# Mutating a minibinder against ribosomal RNA large subunit methyltransferase H

Target, from Acidobacteriota: MDTKICIFCHRSPRTRTLIPVRITLATIRDSAPRNSPLAALTRDYIERTNPFIPAEWTPLKTVPDLLALRARPASVLLLLDSTGRQYGSVEFANLLGSLRDGGKRSALLAIGPADGWSPADVKSADHLISLGPMTLPHQLAAVVLAEQIYRAATILARHPYHLGH

Starting binder, 87 residues: MSEAERLAEELDRLMEEAGRALKRGDFEGAKRILERGEAVLQRLFEIADSESLSEEAKKRLMDLARTFNRVLWEYIDGRRKAEEAAS

This is the structural model for those sequences.
Amino acid sequence: MDTKICIFCHRSPRTRTLIPVRITLATIRDSAPRNSPLAALTRDYIERTNPFIPAEWTPLKTVPDLLALRARPASVLLLLDSTGRQYGSVEFANLLGSLRDGGKRSALLAIGPADGWSPADVKSADHLISLGPMTLPHQLAAVVLAEQIYRAATILARHPYHLGH
Amino acid sequence: MSEAERLAEELDRLMEEAGRALKRGDFEGAKRILERGEAVLQRLFEIADSESLSEEAKKRLMDLARTFNRVLWEYIDGRRKAEEAAS
């Protein structure tokens, strides 16, 4: 049975302000982000998320750098992969909410290198997520995922952004 | 009219077409239109990365990317709801 947000967890979801989950958007081998309009938009969505849930965008050079972050206690690794589960916006918000309620301290949402994830990378992930049937260039995928993170945060906070956008 | 301006106008039209396809439940048509829109948007950002753009042009590109993102998520959400209803 799926765990409901506040009734069926052994810990009350909204009374856990002492240990908030931090969301990290990780982008692999897309080098240091350029000062492009897409990078500016990705940063804007991540900054807009912070009033609701702590969030950051962390460009990384290699998959081992990502796995080092994953190795920290109470971390969850979610890989963006075409074979992953397609989440609607509310479903994705519920996933992030369950991680927060389950006592996770870090949720790493990772966009892989251009040549994709290795089988070992996929095996190390806690979740695989998909942006539907399309394969997007990395910079555009970052914008799309950053906006979805923001939208999920507003859904969890019952902010009307999702209803009007 | 510059290449960037022509592509921006084409992207606006494609997003309107995709929105109409989604409203009538034509998810395969919407997918094809979104694939075209993605290619146009990618070209626009290649131009933006290779040239100095005015702040106004940069803001327009960001607005186009926001619109593409919104329509893409309408497609993803709508497709999933339709698949659930059919199962």

Helices 2 and 3 of the binder face a hydrophobic patch on the target that includes Leu131, Pro133, Met134, Pro137, Leu140 and Val144. Flanking it are the target's Pro37, Leu38 and Leu41 and a polar stretch from Arg85 to Glu91. All structures and outcomes described here are computed predictions, not measurements.

The starting design is the first reference, and any variant that improves on the reference replaces it.

## Trial 1: D77Y

What happens when D77Y puts an aromatic ring on binder helix 3?

Prediction: The modelled interface deteriorates sharply. Asp77 hydrogen-bonds to both the backbone and side chain of target Ser89, an arrangement that bulky tyrosine probably cannot reproduce. The variant has no reliable placement on the target.

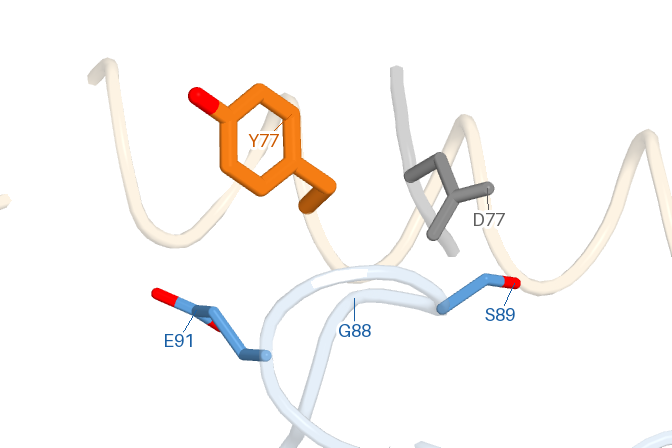
D77Y beside target Gly88, Ser89 and Glu91, with the old side chain gray, the new one orange and target residues blue. Only one of the repeated predictions is pictured each time, with dashes for its possible hydrogen bonds; the text counts only contacts that most of the models share.

## Trial 2: D49G

How does D49G, which removes a side chain from helix 2, fare?

Prediction: The modelled interface deteriorates. Asp49 only grazes target Ser36 and Pro37, and the variant's position is uncertain, so contacts explain little. Glycine's flexibility may destabilize the helix.

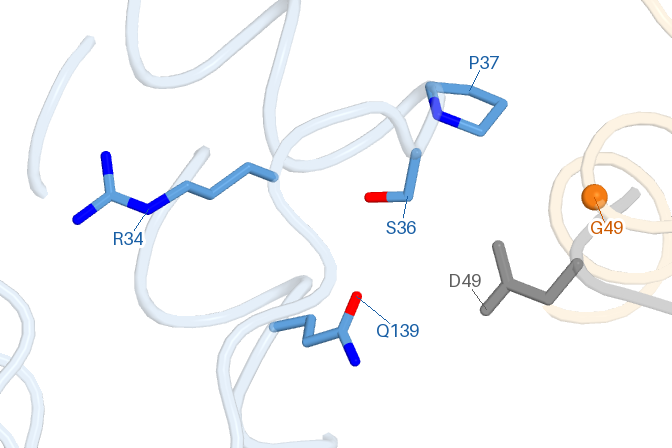
D49G near target Arg34, Ser36, Pro37 and Gln139.

## Trial 3: D77Q

What follows when D77Q exchanges an acid for a longer, neutral amide?

Prediction: The exchange makes the modelled interface deteriorate. No dependable pose shows whether Gln77 keeps aspartate's hydrogen bonds to target Ser89. Polarity alone seems insufficient, suggesting that length or charge matters.

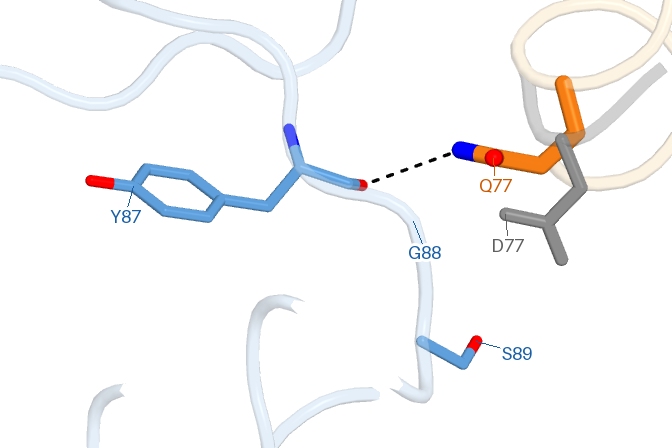
D77Q with target Tyr87, Gly88 and Ser89.

## Trial 4: M62F

What does M62F, a hydrophobic swap on helix 3, do?

Prediction: The modelled interface is essentially unchanged, and the reference keeps methionine. Met62 brushes target Pro37 and Leu41, whereas Phe62 rests against Pro37. This extra packing apparently offers little by itself.

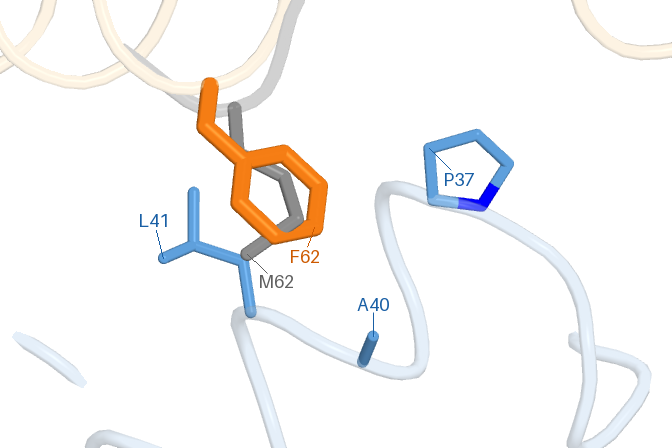
M62F beside target Pro37, Ala40 and Leu41.

## Trial 5: F68M/R70F

How does F68M/R70F fare, removing one ring from helix 3 and adding another?

Prediction: With this pair, the modelled interface deteriorates. In the reference, Phe68 lies against target Leu140 and Arg70 against target His165. Their replacements cannot be placed with confidence, and either mutation or both could be responsible.

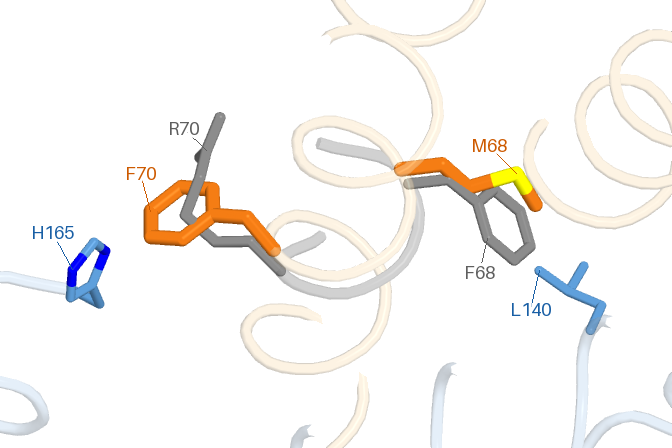
F68M/R70F with target Leu140 and His165.

## Trial 6: L34Y

What is the effect of L34Y, which enlarges a side chain on helix 2?

Prediction: The modelled interface deteriorates. Leu34 contacts target Met134, while tyrosine's contacts remain uncertain. A rigid ring with a polar tip may fit this hydrophobic spot less well than leucine.

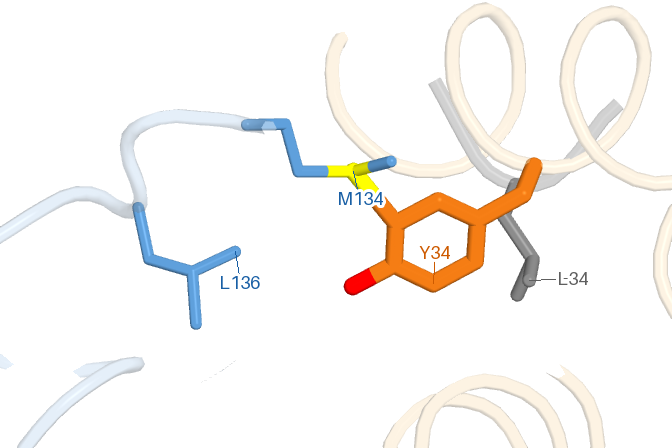
L34Y near target Met134 and Leu136.

## Trial 7: F45W/N69R

What if F45W/N69R adds bulk to helices 2 and 3 together?

Prediction: A large deterioration of the modelled interface follows. Phe45 sits against target Pro37 and Leu38, and Asn69 against target Val144 and Glu147, but the variant finds no convincing pose. Crowding is plausible at either position, and the trial cannot separate them.

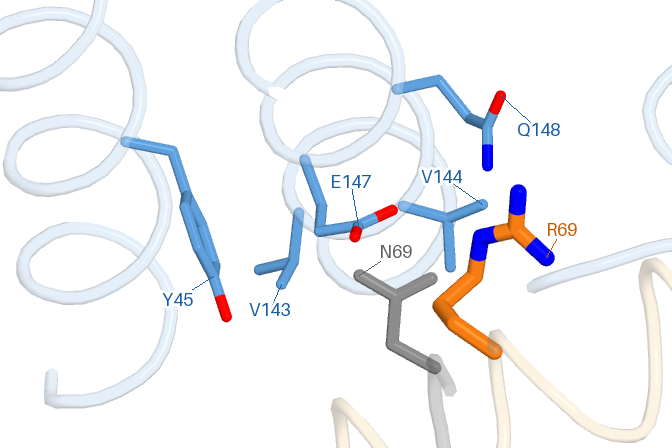
N69R among target Tyr45, Val143, Val144, Glu147 and Gln148.

## Trial 8: R70Q

What happens when R70Q removes a positive charge from helix 3?

Prediction: Here the modelled interface deteriorates. Arg70 leans on target His165, and the shorter glutamine may not reach it, although the variant's geometry is too uncertain to tell. Losing arginine could also have contributed to the F68M/R70F result.

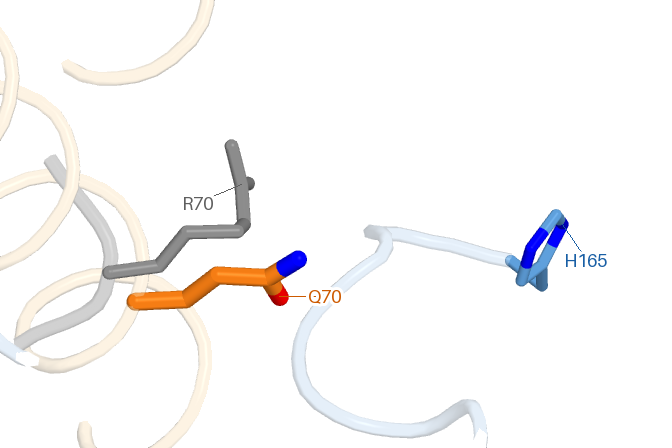
R70Q beside target His165.

## Trial 9: Q42D

How does Q42D, which places a short acid on helix 2, fare?

Prediction: The modelled interface deteriorates severely. Gln42 lies against target Pro137, whereas Asp42 has no trustworthy placement. Aspartate offers less reach and brings a charge toward a nonpolar ring, both probably unfavorable.

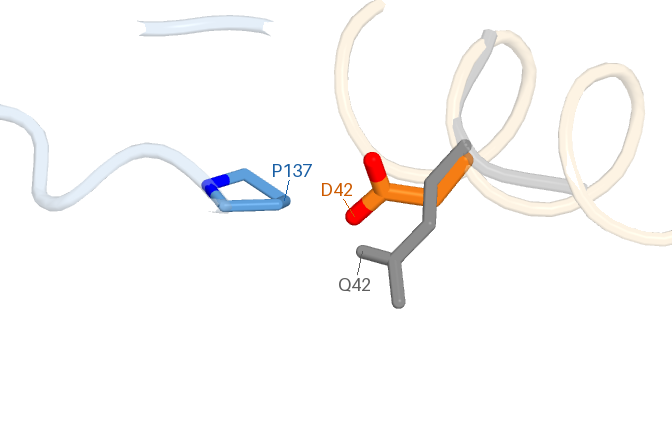
Q42D near target Pro137, with the variant laid onto the reference pose.

## Trial 10: L72S

What does L72S do by putting a small polar residue on helix 3?

Prediction: It causes the modelled interface to deteriorate. Leu72 contacts target Met134 and Val144 within the hydrophobic patch. Serine's contacts are unresolved, but it is probably too small and polar to fill that space.

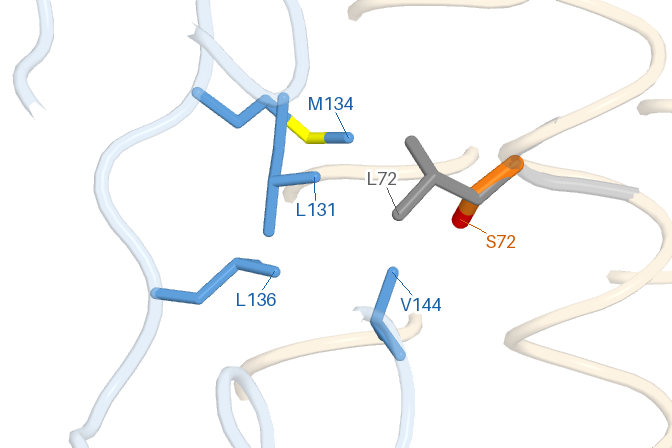
L72S overlaid on the reference pose, with target Leu131, Met134, Leu136 and Val144.

## Trial 11: Q42E

What if Q42E introduces a negative charge while keeping the side chain's length?

Prediction: The modelled interface deteriorates, though less than with aspartate. Whether Glu42 retains glutamine's contact with target Pro137 is unclear. Together, the two acids suggest that negative charge is unwelcome here and that shortening adds a further cost.

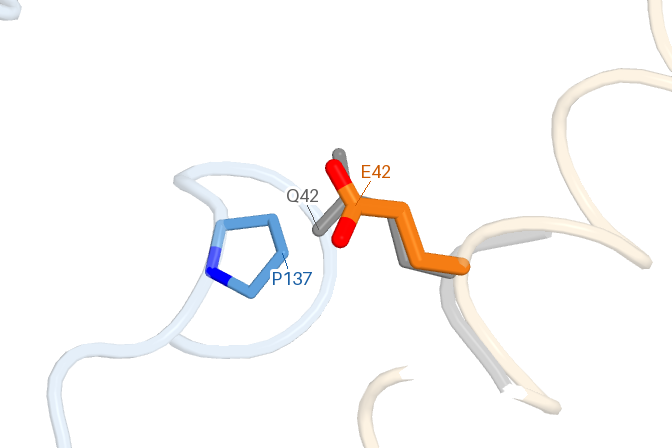
Q42E beside target Pro137.

## Trial 12: D77I

What comes of D77I, which installs a branched hydrophobic residue?

Prediction: The modelled interface deteriorates greatly. Isoleucine's side chain cannot make aspartate's hydrogen bonds to target Ser89, and no reliable pose emerges. Tyrosine, glutamine and isoleucine all fall short, suggesting a preference for a compact hydrogen-bond acceptor.

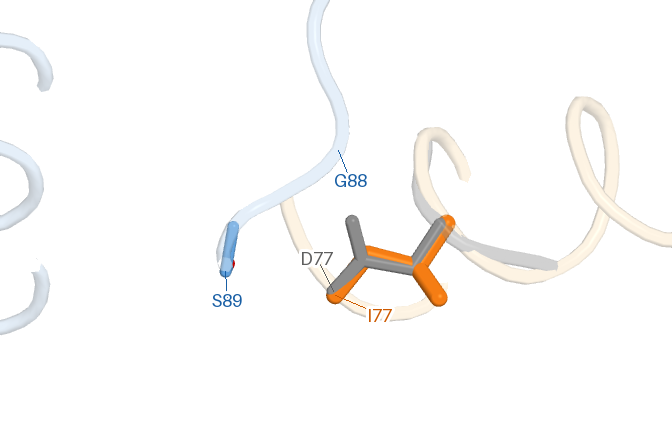
D77I superimposed on the reference pose, near target Gly88 and Ser89.

## Trial 13: N69E

How does N69E, a longer and acidic side chain on helix 3, fare?

Prediction: Glutamate makes the modelled interface deteriorate. Asn69 contacts target Val144 and Glu147. Glu69 cannot be located reliably, but it could crowd this spot or repel the target's Glu147.

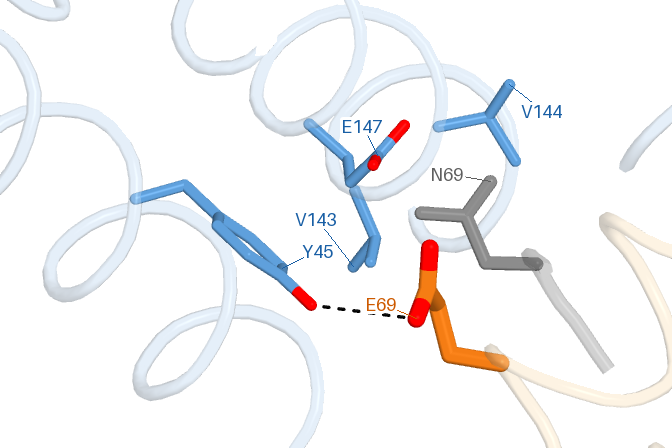
N69E with target Tyr45, Val143, Val144 and Glu147.

## Trial 14: M62Q

What happens when M62Q trades methionine for an amide of similar length?

Prediction: The modelled interface improves greatly, and this variant becomes the reference. Where Met62 made only glancing contact, Gln62 packs against target Pro37 and hydrogen-bonds to its backbone. Since phenylalanine packed there without benefit, the hydrogen bond is the likely advantage.

Other contacts shift too. Binder Glu38 and Phe68 now meet target Leu136, binder Asn69 hydrogen-bonds to target Glu147, and binder Arg66 is no longer close to the like-charged target Arg48.

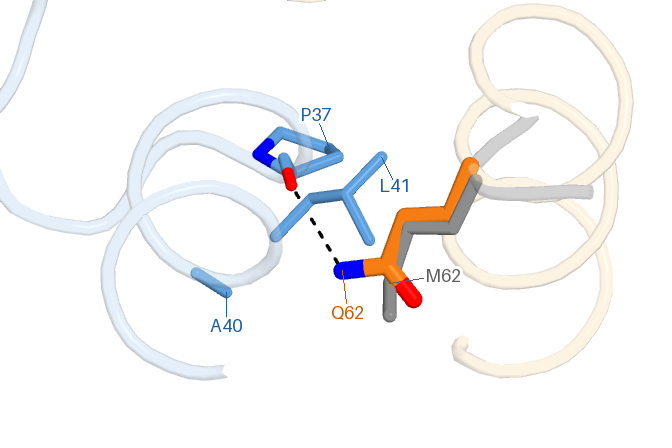
M62Q beside target Pro37, Ala40 and Leu41.

## Trial 15: N69S

With M62Q in place, what does the smaller side chain of N69S do?

Prediction: A large improvement in the modelled interface makes this the new reference. Ser69 keeps asparagine's contact with target Val144 and its hydrogen bond to target Glu147, while no longer packing against that glutamate. Binder Trp73 gains a hydrogen bond to the backbone of target Val144. A smaller donor may let the helix settle more snugly, consistent with the setbacks of variants carrying glutamate or arginine here.

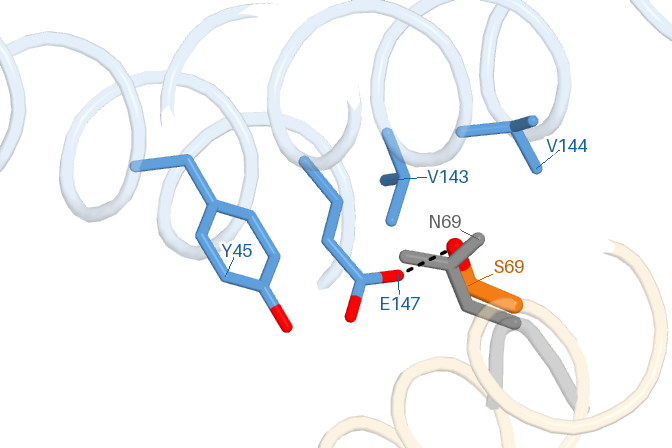
N69S among target Tyr45, Val143, Val144 and Glu147.

## Trial 16: E35K/F45I

On top of M62Q/N69S, how does E35K/F45I fare, reversing a charge and removing a ring on helix 2?

Prediction: The modelled interface improves, and both mutations are kept. Lys35 retains glutamate's contact with target Met134 and also reaches target Pro133. Ile45 rests on target Leu38, as phenylalanine did. Binder Asp49 gains a hydrogen bond to target Gln139, while binder Glu38 loses contact with target Pro137. Lysine's long aliphatic stem may add useful packing, but neither mutation can be credited alone.

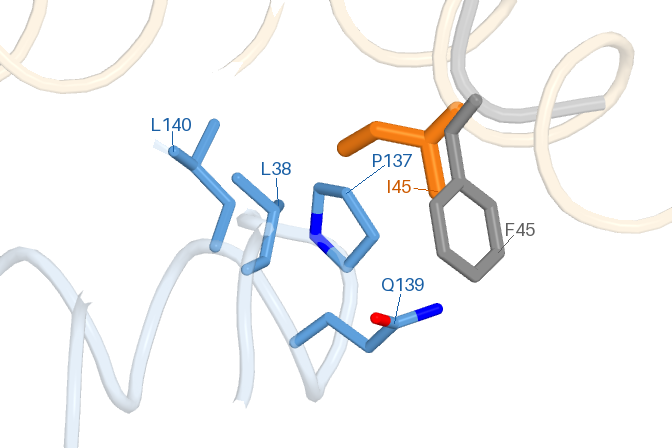
F45I near target Leu38, Pro137, Gln139 and Leu140.

## The resulting design

The best design carries E35K/F45I/M62Q/N69S. Its interface is confidently predicted and much improved over the start.

Final sequence: MSEAERLAEELDRLMEEAGRALKRGDFEGAKRILKRGEAVLQRLIEIADSESLSEEAKKRLQDLARTFSRVLWEYIDGRRKAEEAAS

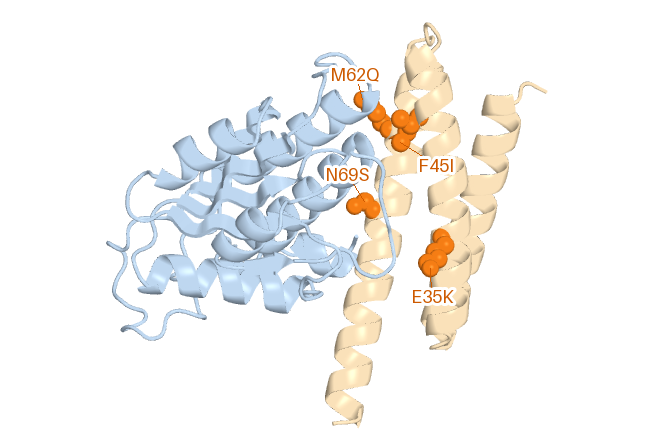
The final complex, with the target pale blue, the binder pale orange and the E35K/F45I/M62Q/N69S side chains as orange spheres.

## What the predictions favor

The predictions favor nonpolar cover for the target's hydrophobic patch, supplied by binder Leu41, Phe68, Leu72, Trp73 and Ile76. Of these, only Leu72 is tested alone. On binder helix 2, lysine at 35 and isoleucine at 45 are favored as a pair.

Around that core, the models prefer hydrogen-bonding side chains of suitable length: aspartate at binder position 77 for target Ser89, glutamine at 62 for the backbone of target Pro37, and serine at 69 for target Glu147. They also favor keeping the binder's neutral Gln42 against target Pro137 and its long Arg70 against target His165.

The binder changes they disfavor are acids at 42, glutamate at 69, serine at 72, glycine at 49, tyrosine at 34, added bulk at 45 and 69 together, and bulky or hydrophobic replacements for Asp77.